# Reading the interface between a minibinder and a MerR family regulator

The target, a bacterial MerR family transcriptional regulator or one domain of it: MTTEEKTLDRLQYLETLYRRGYRSDVVDRSLDKIIAMERAAAQHELADLQERLRTFEARYQISSKDFHQRFRAGELGDSADFLEWSVFYEMWESVQERLEILESESTQ

The starting minibinder, 82 residues long: SEEAKRRLRELKAIFRQKIFRAHSKPGVPIPEEDFDELVEVILEIISLVDPGEQEKMLEVVEEFGDFNPQAYEVLEIVKARM

The two are predicted to dock like this:
Amino acid sequence: MTTEEKTLDRLQYLETLYRRGYRSDVVDRSLDKIIAMERAAAQHELADLQERLRTFEARYQISSKDFHQRFRAGELGDSADFLEWSVFYEMWESVQERLEILESESTQ
Amino acid sequence: SEEAKRRLRELKAIFRQKIFRAHSKPGVPIPEEDFDELVEVILEIISLVDPGEQEKMLEVVEEFGDFNPQAYEVLEIVKARM
């Protein structure tokens, strides 16, 4: 069993217990802290990636979104800059999705 | 040549895939197989491009060290074998 599978099982155990009425201040506070730490880390990484993308956007005078669409369509070359830009953009999309998930509780 | 250009595109796609996979699992060591393949992919890219592009490729790898410190280990091995 992988570490990831083990973690998912543990989260499911806690979910099952809470749905049946179990409550624990330790679990509540620990989860609040974990989510806050993950959100802060994602926010920090997102800011770093945004700055790197802005540098490419200024250099090439095109938005990262438009760049990525053209790059995926095979309309652009494959220079080292475009390689790096495309990876940073995909990383940015991934981190943004993660942050949205971590903030979904606050939208209720 | 067209063959070299096609191979270079394939290698860069593999590079992107490996880097993204390493990023998607923060705090998890890069599997030995992926690590070794990443080194070989970078070395083959370097063998297909001029010295200016070689330097830029190494800088790209170094930049990813900010997101995964094992990229610095990859870079060291690549430099030693260039």

The site was mostly helical. Target residues Leu83, Val87, Phe88 and Met91 formed a hydrophobic surface, bordered by charged Glu45, Arg52, Asp81, Glu84 and the loop residue Asp78. The binder met it with helices 1 and 3.

All structures and outcomes here were computed predictions, not laboratory measurements. Each step applied one or more swaps to the incumbent, the best design so far, and was compared with it.

## 1. K12A+H23Q+F64L+F67Y

The combination K12A+H23Q+F64L+F67Y was predicted to bind worse. On the binder, Ala12 lost lysine's hydrogen bond to the target's Asp78 backbone, and Leu64 no longer reached Val87. Gln23 retained a hydrogen bond to target Glu45, while Tyr67 preserved the ring's packing and added hydrogen bonds to Asp48 and Arg52. The losses may have outweighed those additions, but no single swap could be blamed.

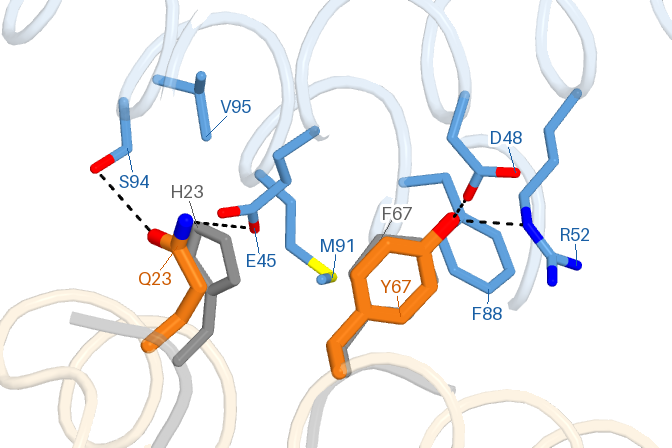
F67Y and H23Q near target Glu45, Asp48, Arg52 and Met91, with old side chains gray, new ones orange and target residues blue. Here and below, any dashes link polar atoms that lie close in one sampled model; the text follows the consensus of the predictions, so the two can differ.

## 2. R16V

R16V was expected to reduce affinity sharply. Binder Arg16, in helix 1, had lain against target Phe71, Leu83 and Val87, a reminder that arginine offers a long packing surface as well as a charge. The valine variant could not be placed reliably, perhaps because a short, branched side chain could not span that patch.

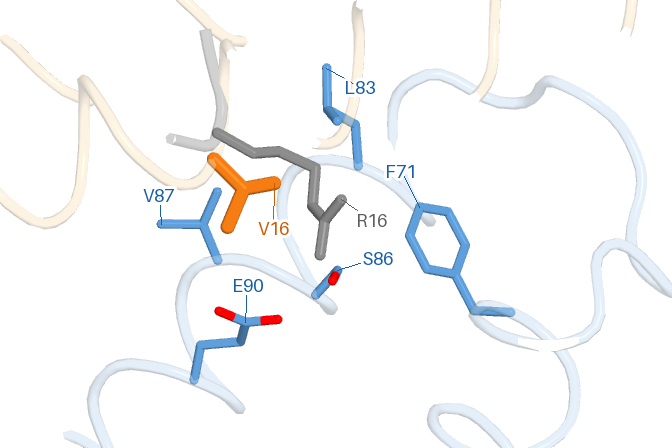
R16V beside target Phe71, Leu83 and Val87.

## 3. H23R

The predicted effect of H23R was negative. Binder His23 had hydrogen-bonded to target Glu45 and rested against Met91. Arginine kept the Met91 contact and formed a salt bridge with Glu45, but also approached target Arg98. Repulsion there may have cost more than the salt bridge returned.

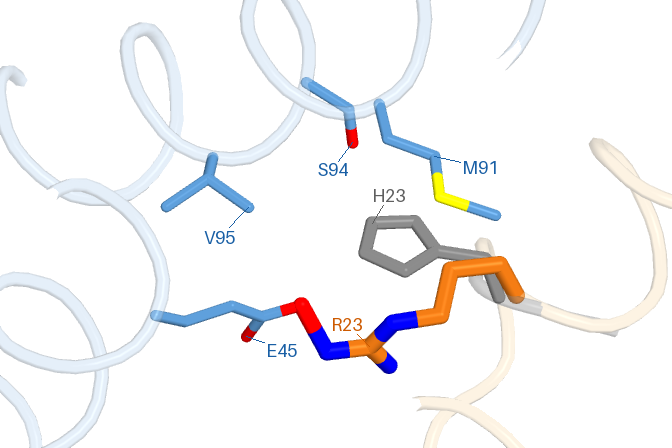
H23R with target Glu45, Met91, Ser94 and Val95.

## 4. F67N

With F67N, the design was predicted to bind far worse. Binder Phe67, in helix 3, had nestled among target Glu45, Leu49, Arg52, Phe88 and Met91. Asparagine made no lasting contact. Being small and polar, it probably left exposed the surface that the ring had covered.

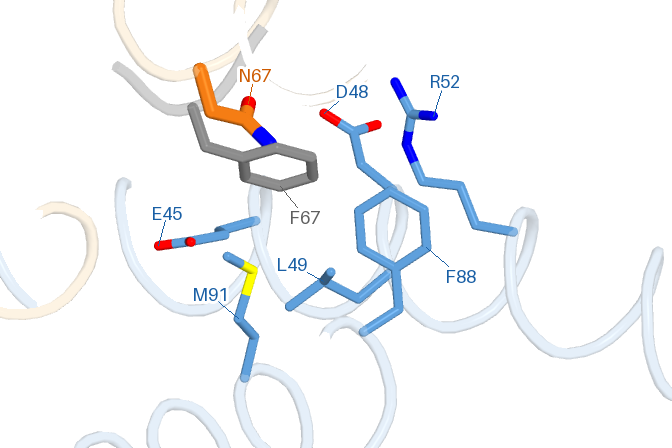
F67N among target Leu49, Arg52, Phe88 and Met91.

## 5. E53M+V60N+E63Q+F67R

E53M+V60N+E63Q+F67R had a strongly negative predicted effect. All four swaps lay in helix 3, and no dependable binding arrangement emerged. Binder Glu53 had only grazed the target, but Glu63 had paired with target Arg52, and Val60 and Phe67 had supplied hydrophobic packing. Making those last two polar was a plausible cause, though this step did not isolate it.

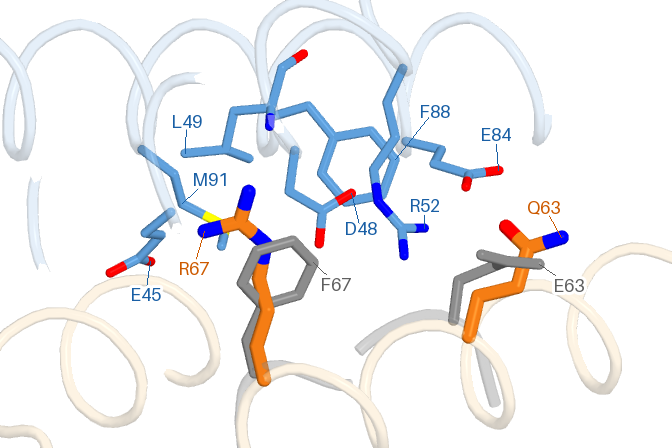
F67R and E63Q, overlaid on the incumbent's pose, near target Arg52, Glu84 and Phe88.

## 6. R16M+V60F+E63Y+D66W

A large drop in affinity was expected from R16M+V60F+E63Y+D66W. The swaps replaced binder Arg16, removed the salt bridges from Glu63 and Asp66 to target Arg52, and loaded helix 3 with bulky rings. Crowding was possible, but without a trustworthy model of the complex the cause remained open.

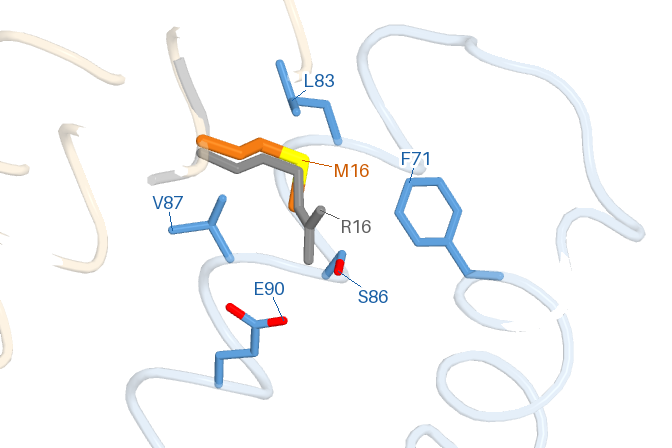
R16M next to target Phe71, Leu83 and Val87.

## 7. V60E

V60E alone was predicted to make binding much worse. Binder Val60 had sat against target Ala80 and Glu84, and the variant found no convincing placement. Glutamate would have pushed a longer, negative side chain toward Glu84, so repulsion and the cost of burying a charge were likely explanations.

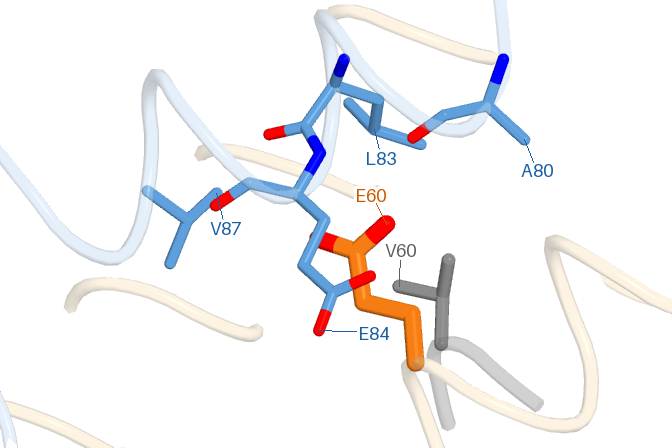
V60E, superimposed on the incumbent's pose, with target Ala80, Leu83, Glu84 and Val87.

## 8. D66S

D66S left predicted affinity about the same, and the incumbent stayed. The salt bridge from binder Asp66 to target Arg52 became a hydrogen bond from serine. A small polar partner apparently served this arginine about as well as a full charge.

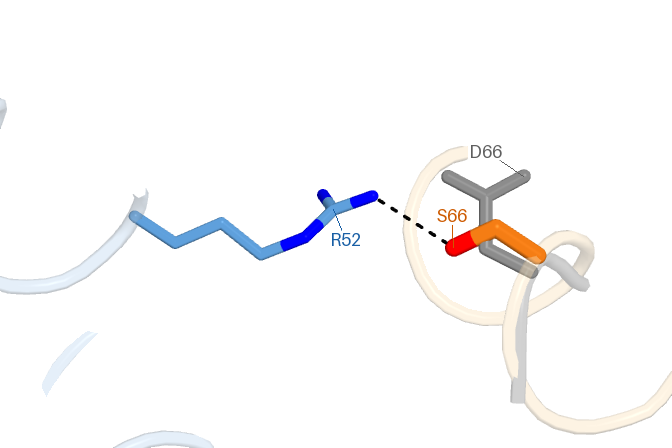
D66S facing target Arg52.

## 9. M57I

The predicted effect of M57I was roughly neutral, so it was not kept. Binder Met57 had leaned on target Leu83, whereas isoleucine only brushed Leu83 and Ala80. Binder Glu53 gained a hydrogen bond to the Ala80 backbone. That bond may have compensated, or methionine's packing may have mattered little.

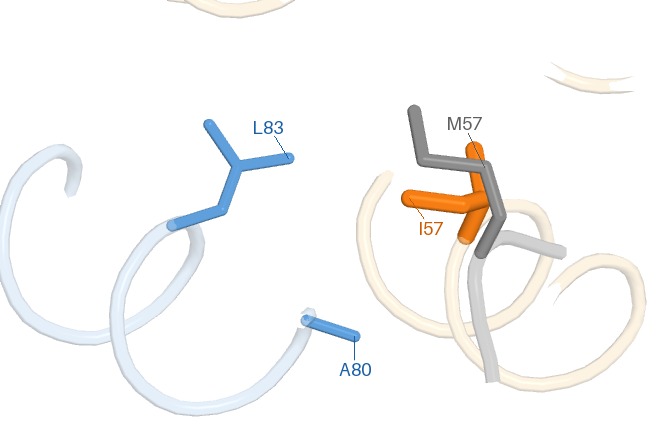
M57I near target Ala80 and Leu83.

## 10. R16Y

The R16Y variant was predicted to bind far worse. A ring might seem suited to target Phe71, Leu83 and Val87, yet tyrosine yielded no reliable complex. Together with the valine result, this suggested that binder position 16 depended on arginine's reach, flexibility or charge, beyond simple hydrophobic surface.

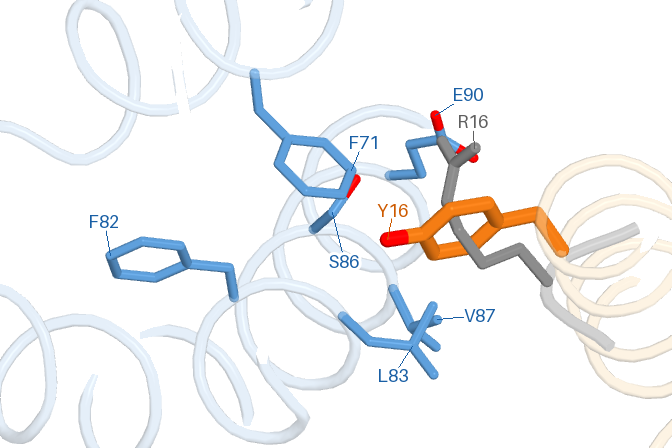
R16Y alongside target Phe71, Phe82, Leu83 and Val87.

## 11. E53V

E53V was expected to reduce affinity. Binder Glu53 had made only glancing contact with target Ala80, and valine made none that persisted, while binder Lys56 gained a salt bridge to target Asp81. These contacts did not explain the decline. Valine's low preference for helices may have contributed.

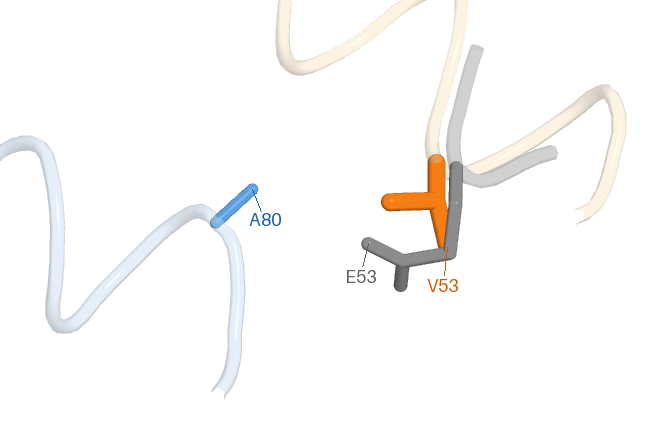
E53V and target Ala80.

## 12. H23Q

On its own, H23Q was predicted to bind better, and the variant became the incumbent. Binder Gln23 stayed against target Met91 but gave up histidine's contacts with Glu45. Binder Phe15 and Lys56 also lost packing against target Leu83 and Ala80, respectively, so the contacts offered no clear reason for the gain. The same swap had appeared in step 1, showing that a combination's outcome need not apply to each member.

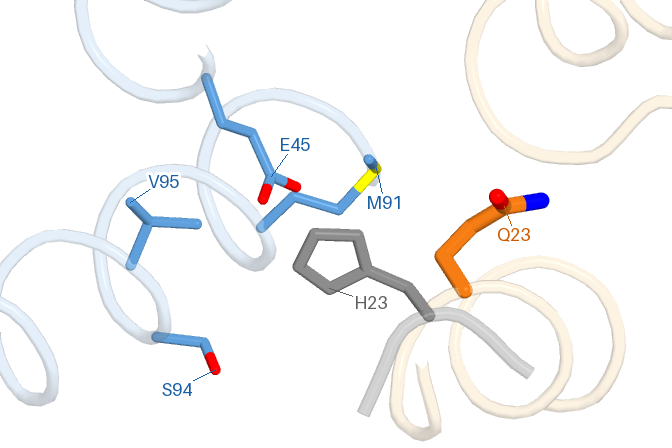
H23Q beside target Glu45 and Met91.

## 13. E63N

E63N was expected to enhance affinity and was carried forward alongside Gln23. Binder Glu63 had formed a salt bridge with target Arg52, but at the price of sitting against the similarly charged Glu84. Asparagine gave up the bridge, stayed in contact with Glu84 and hydrogen-bonded to it. Turning a repulsion into a hydrogen bond was probably worth more than the lost ion pair.

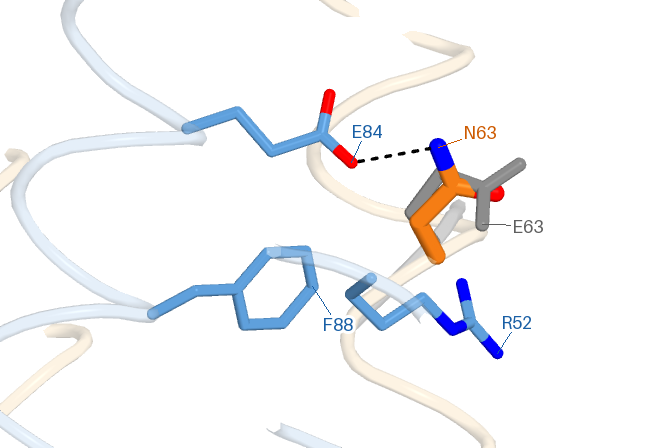
E63N with target Arg52, Glu84 and Phe88.

## 14. Q23H

The reversal Q23H made no appreciable difference to predicted binding, so the incumbent kept Gln23. Histidine restored the hydrogen bond to target Glu45, and binder Phe15 regained Leu83, but binder Lys12 lost a salt bridge to target Asp78 and Phe20 slipped off Met91. These changes may have balanced. With binder Asn63 present, glutamine's earlier advantage was no longer evident.

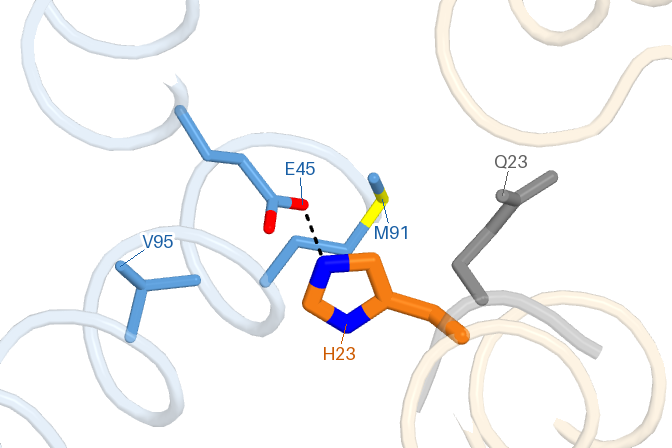
Q23H near target Glu45, Met91 and Val95.

## 15. K12Q+R21E+Q23H+K56R

The predicted effect of K12Q+R21E+Q23H+K56R was positive, and all four swaps entered the incumbent. Binder Lys56 had scarcely reached target Ala80, whereas Arg56 formed salt bridges with Asp81 and Glu84, despite nearing target Arg59. Binder Gln12 lost the salt bridge to target Asp78 but held the backbone hydrogen bond and the Leu83 contact. His23 again bonded to target Glu45, and binder position 21 stayed off the interface.

Arginine's pairing with the acidic border was an attractive explanation, but K56R was never tested alone.

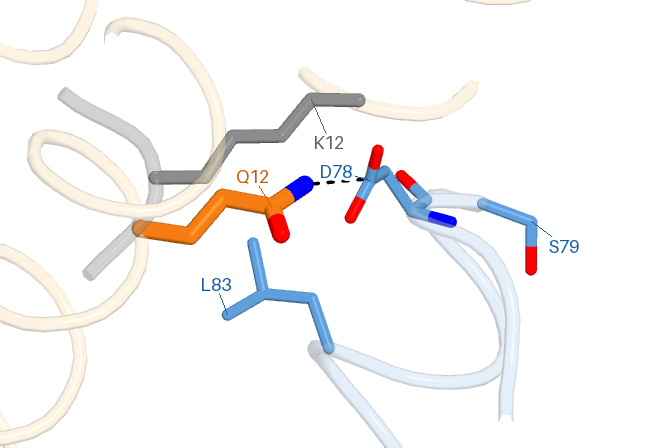
K12Q by target Asp78, Ser79 and Leu83.

## 16. H23N+E53W+V60H+F67K

H23N+E53W+V60H+F67K was expected to reduce affinity greatly and was discarded. The variant's position on the target was uncertain. Binder His23 and Glu53 had provided hydrogen bonds to target Glu45 and the Ala80 backbone. Replacing binder Val60 and Phe67 with polar residues echoed steps 4 and 7, although the individual contributions could not be separated.

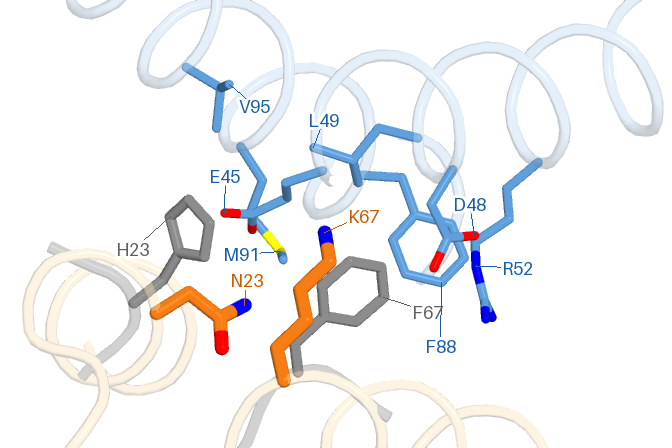
F67K and H23N, laid over the incumbent's pose, near target Glu45, Arg52, Phe88 and Met91.

## The resulting design

The best design overall came from step 15: SEEAKRRLRELQAIFRQKIFEAHSKPGVPIPEEDFDELVEVILEIISLVDPGEQERMLEVVENFGDFNPQAYEVLEIVKARM

It differed from the start by K12Q+R21E+K56R+E63N, position 23 having returned to histidine. It was predicted to bind far better than the starting design, with a confidently modelled interface.

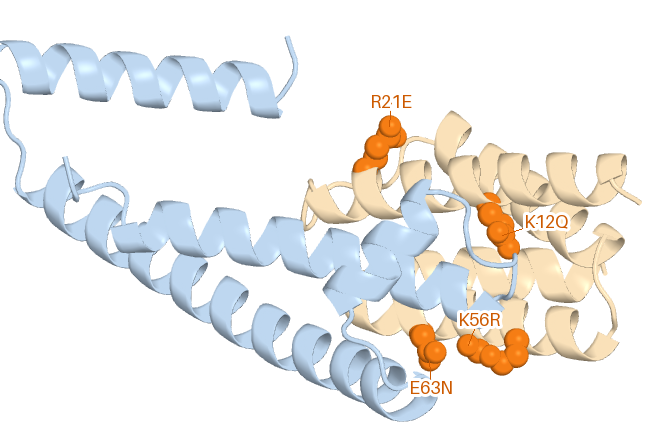
The final complex, with the target pale blue, the binder pale orange and side chains that differ from the start as orange spheres.

## What this target wants from a binder

The predictions favored a binder with an aromatic ring at position 67 against target Leu49, Phe88 and Met91, arginine at 16 across Phe71, Leu83 and Val87, and a compact hydrophobic residue at 60 beside Ala80. Binder Phe15, Ile19, Phe20 and Phe64 completed the packing, though none was varied alone.

Around that core, they favored a neutral hydrogen-bond donor at binder position 63 and, as part of a combination, arginine at 56 and glutamine at 12. Histidine or glutamine suited position 23, while 66 tolerated serine and 57 isoleucine.

They disfavored acidic residues facing target Glu84, arginine near target Arg98, valine at binder position 53, valine or tyrosine at 16, and trading the hydrophobic side chains at 60 and 67 for small polar or charged ones.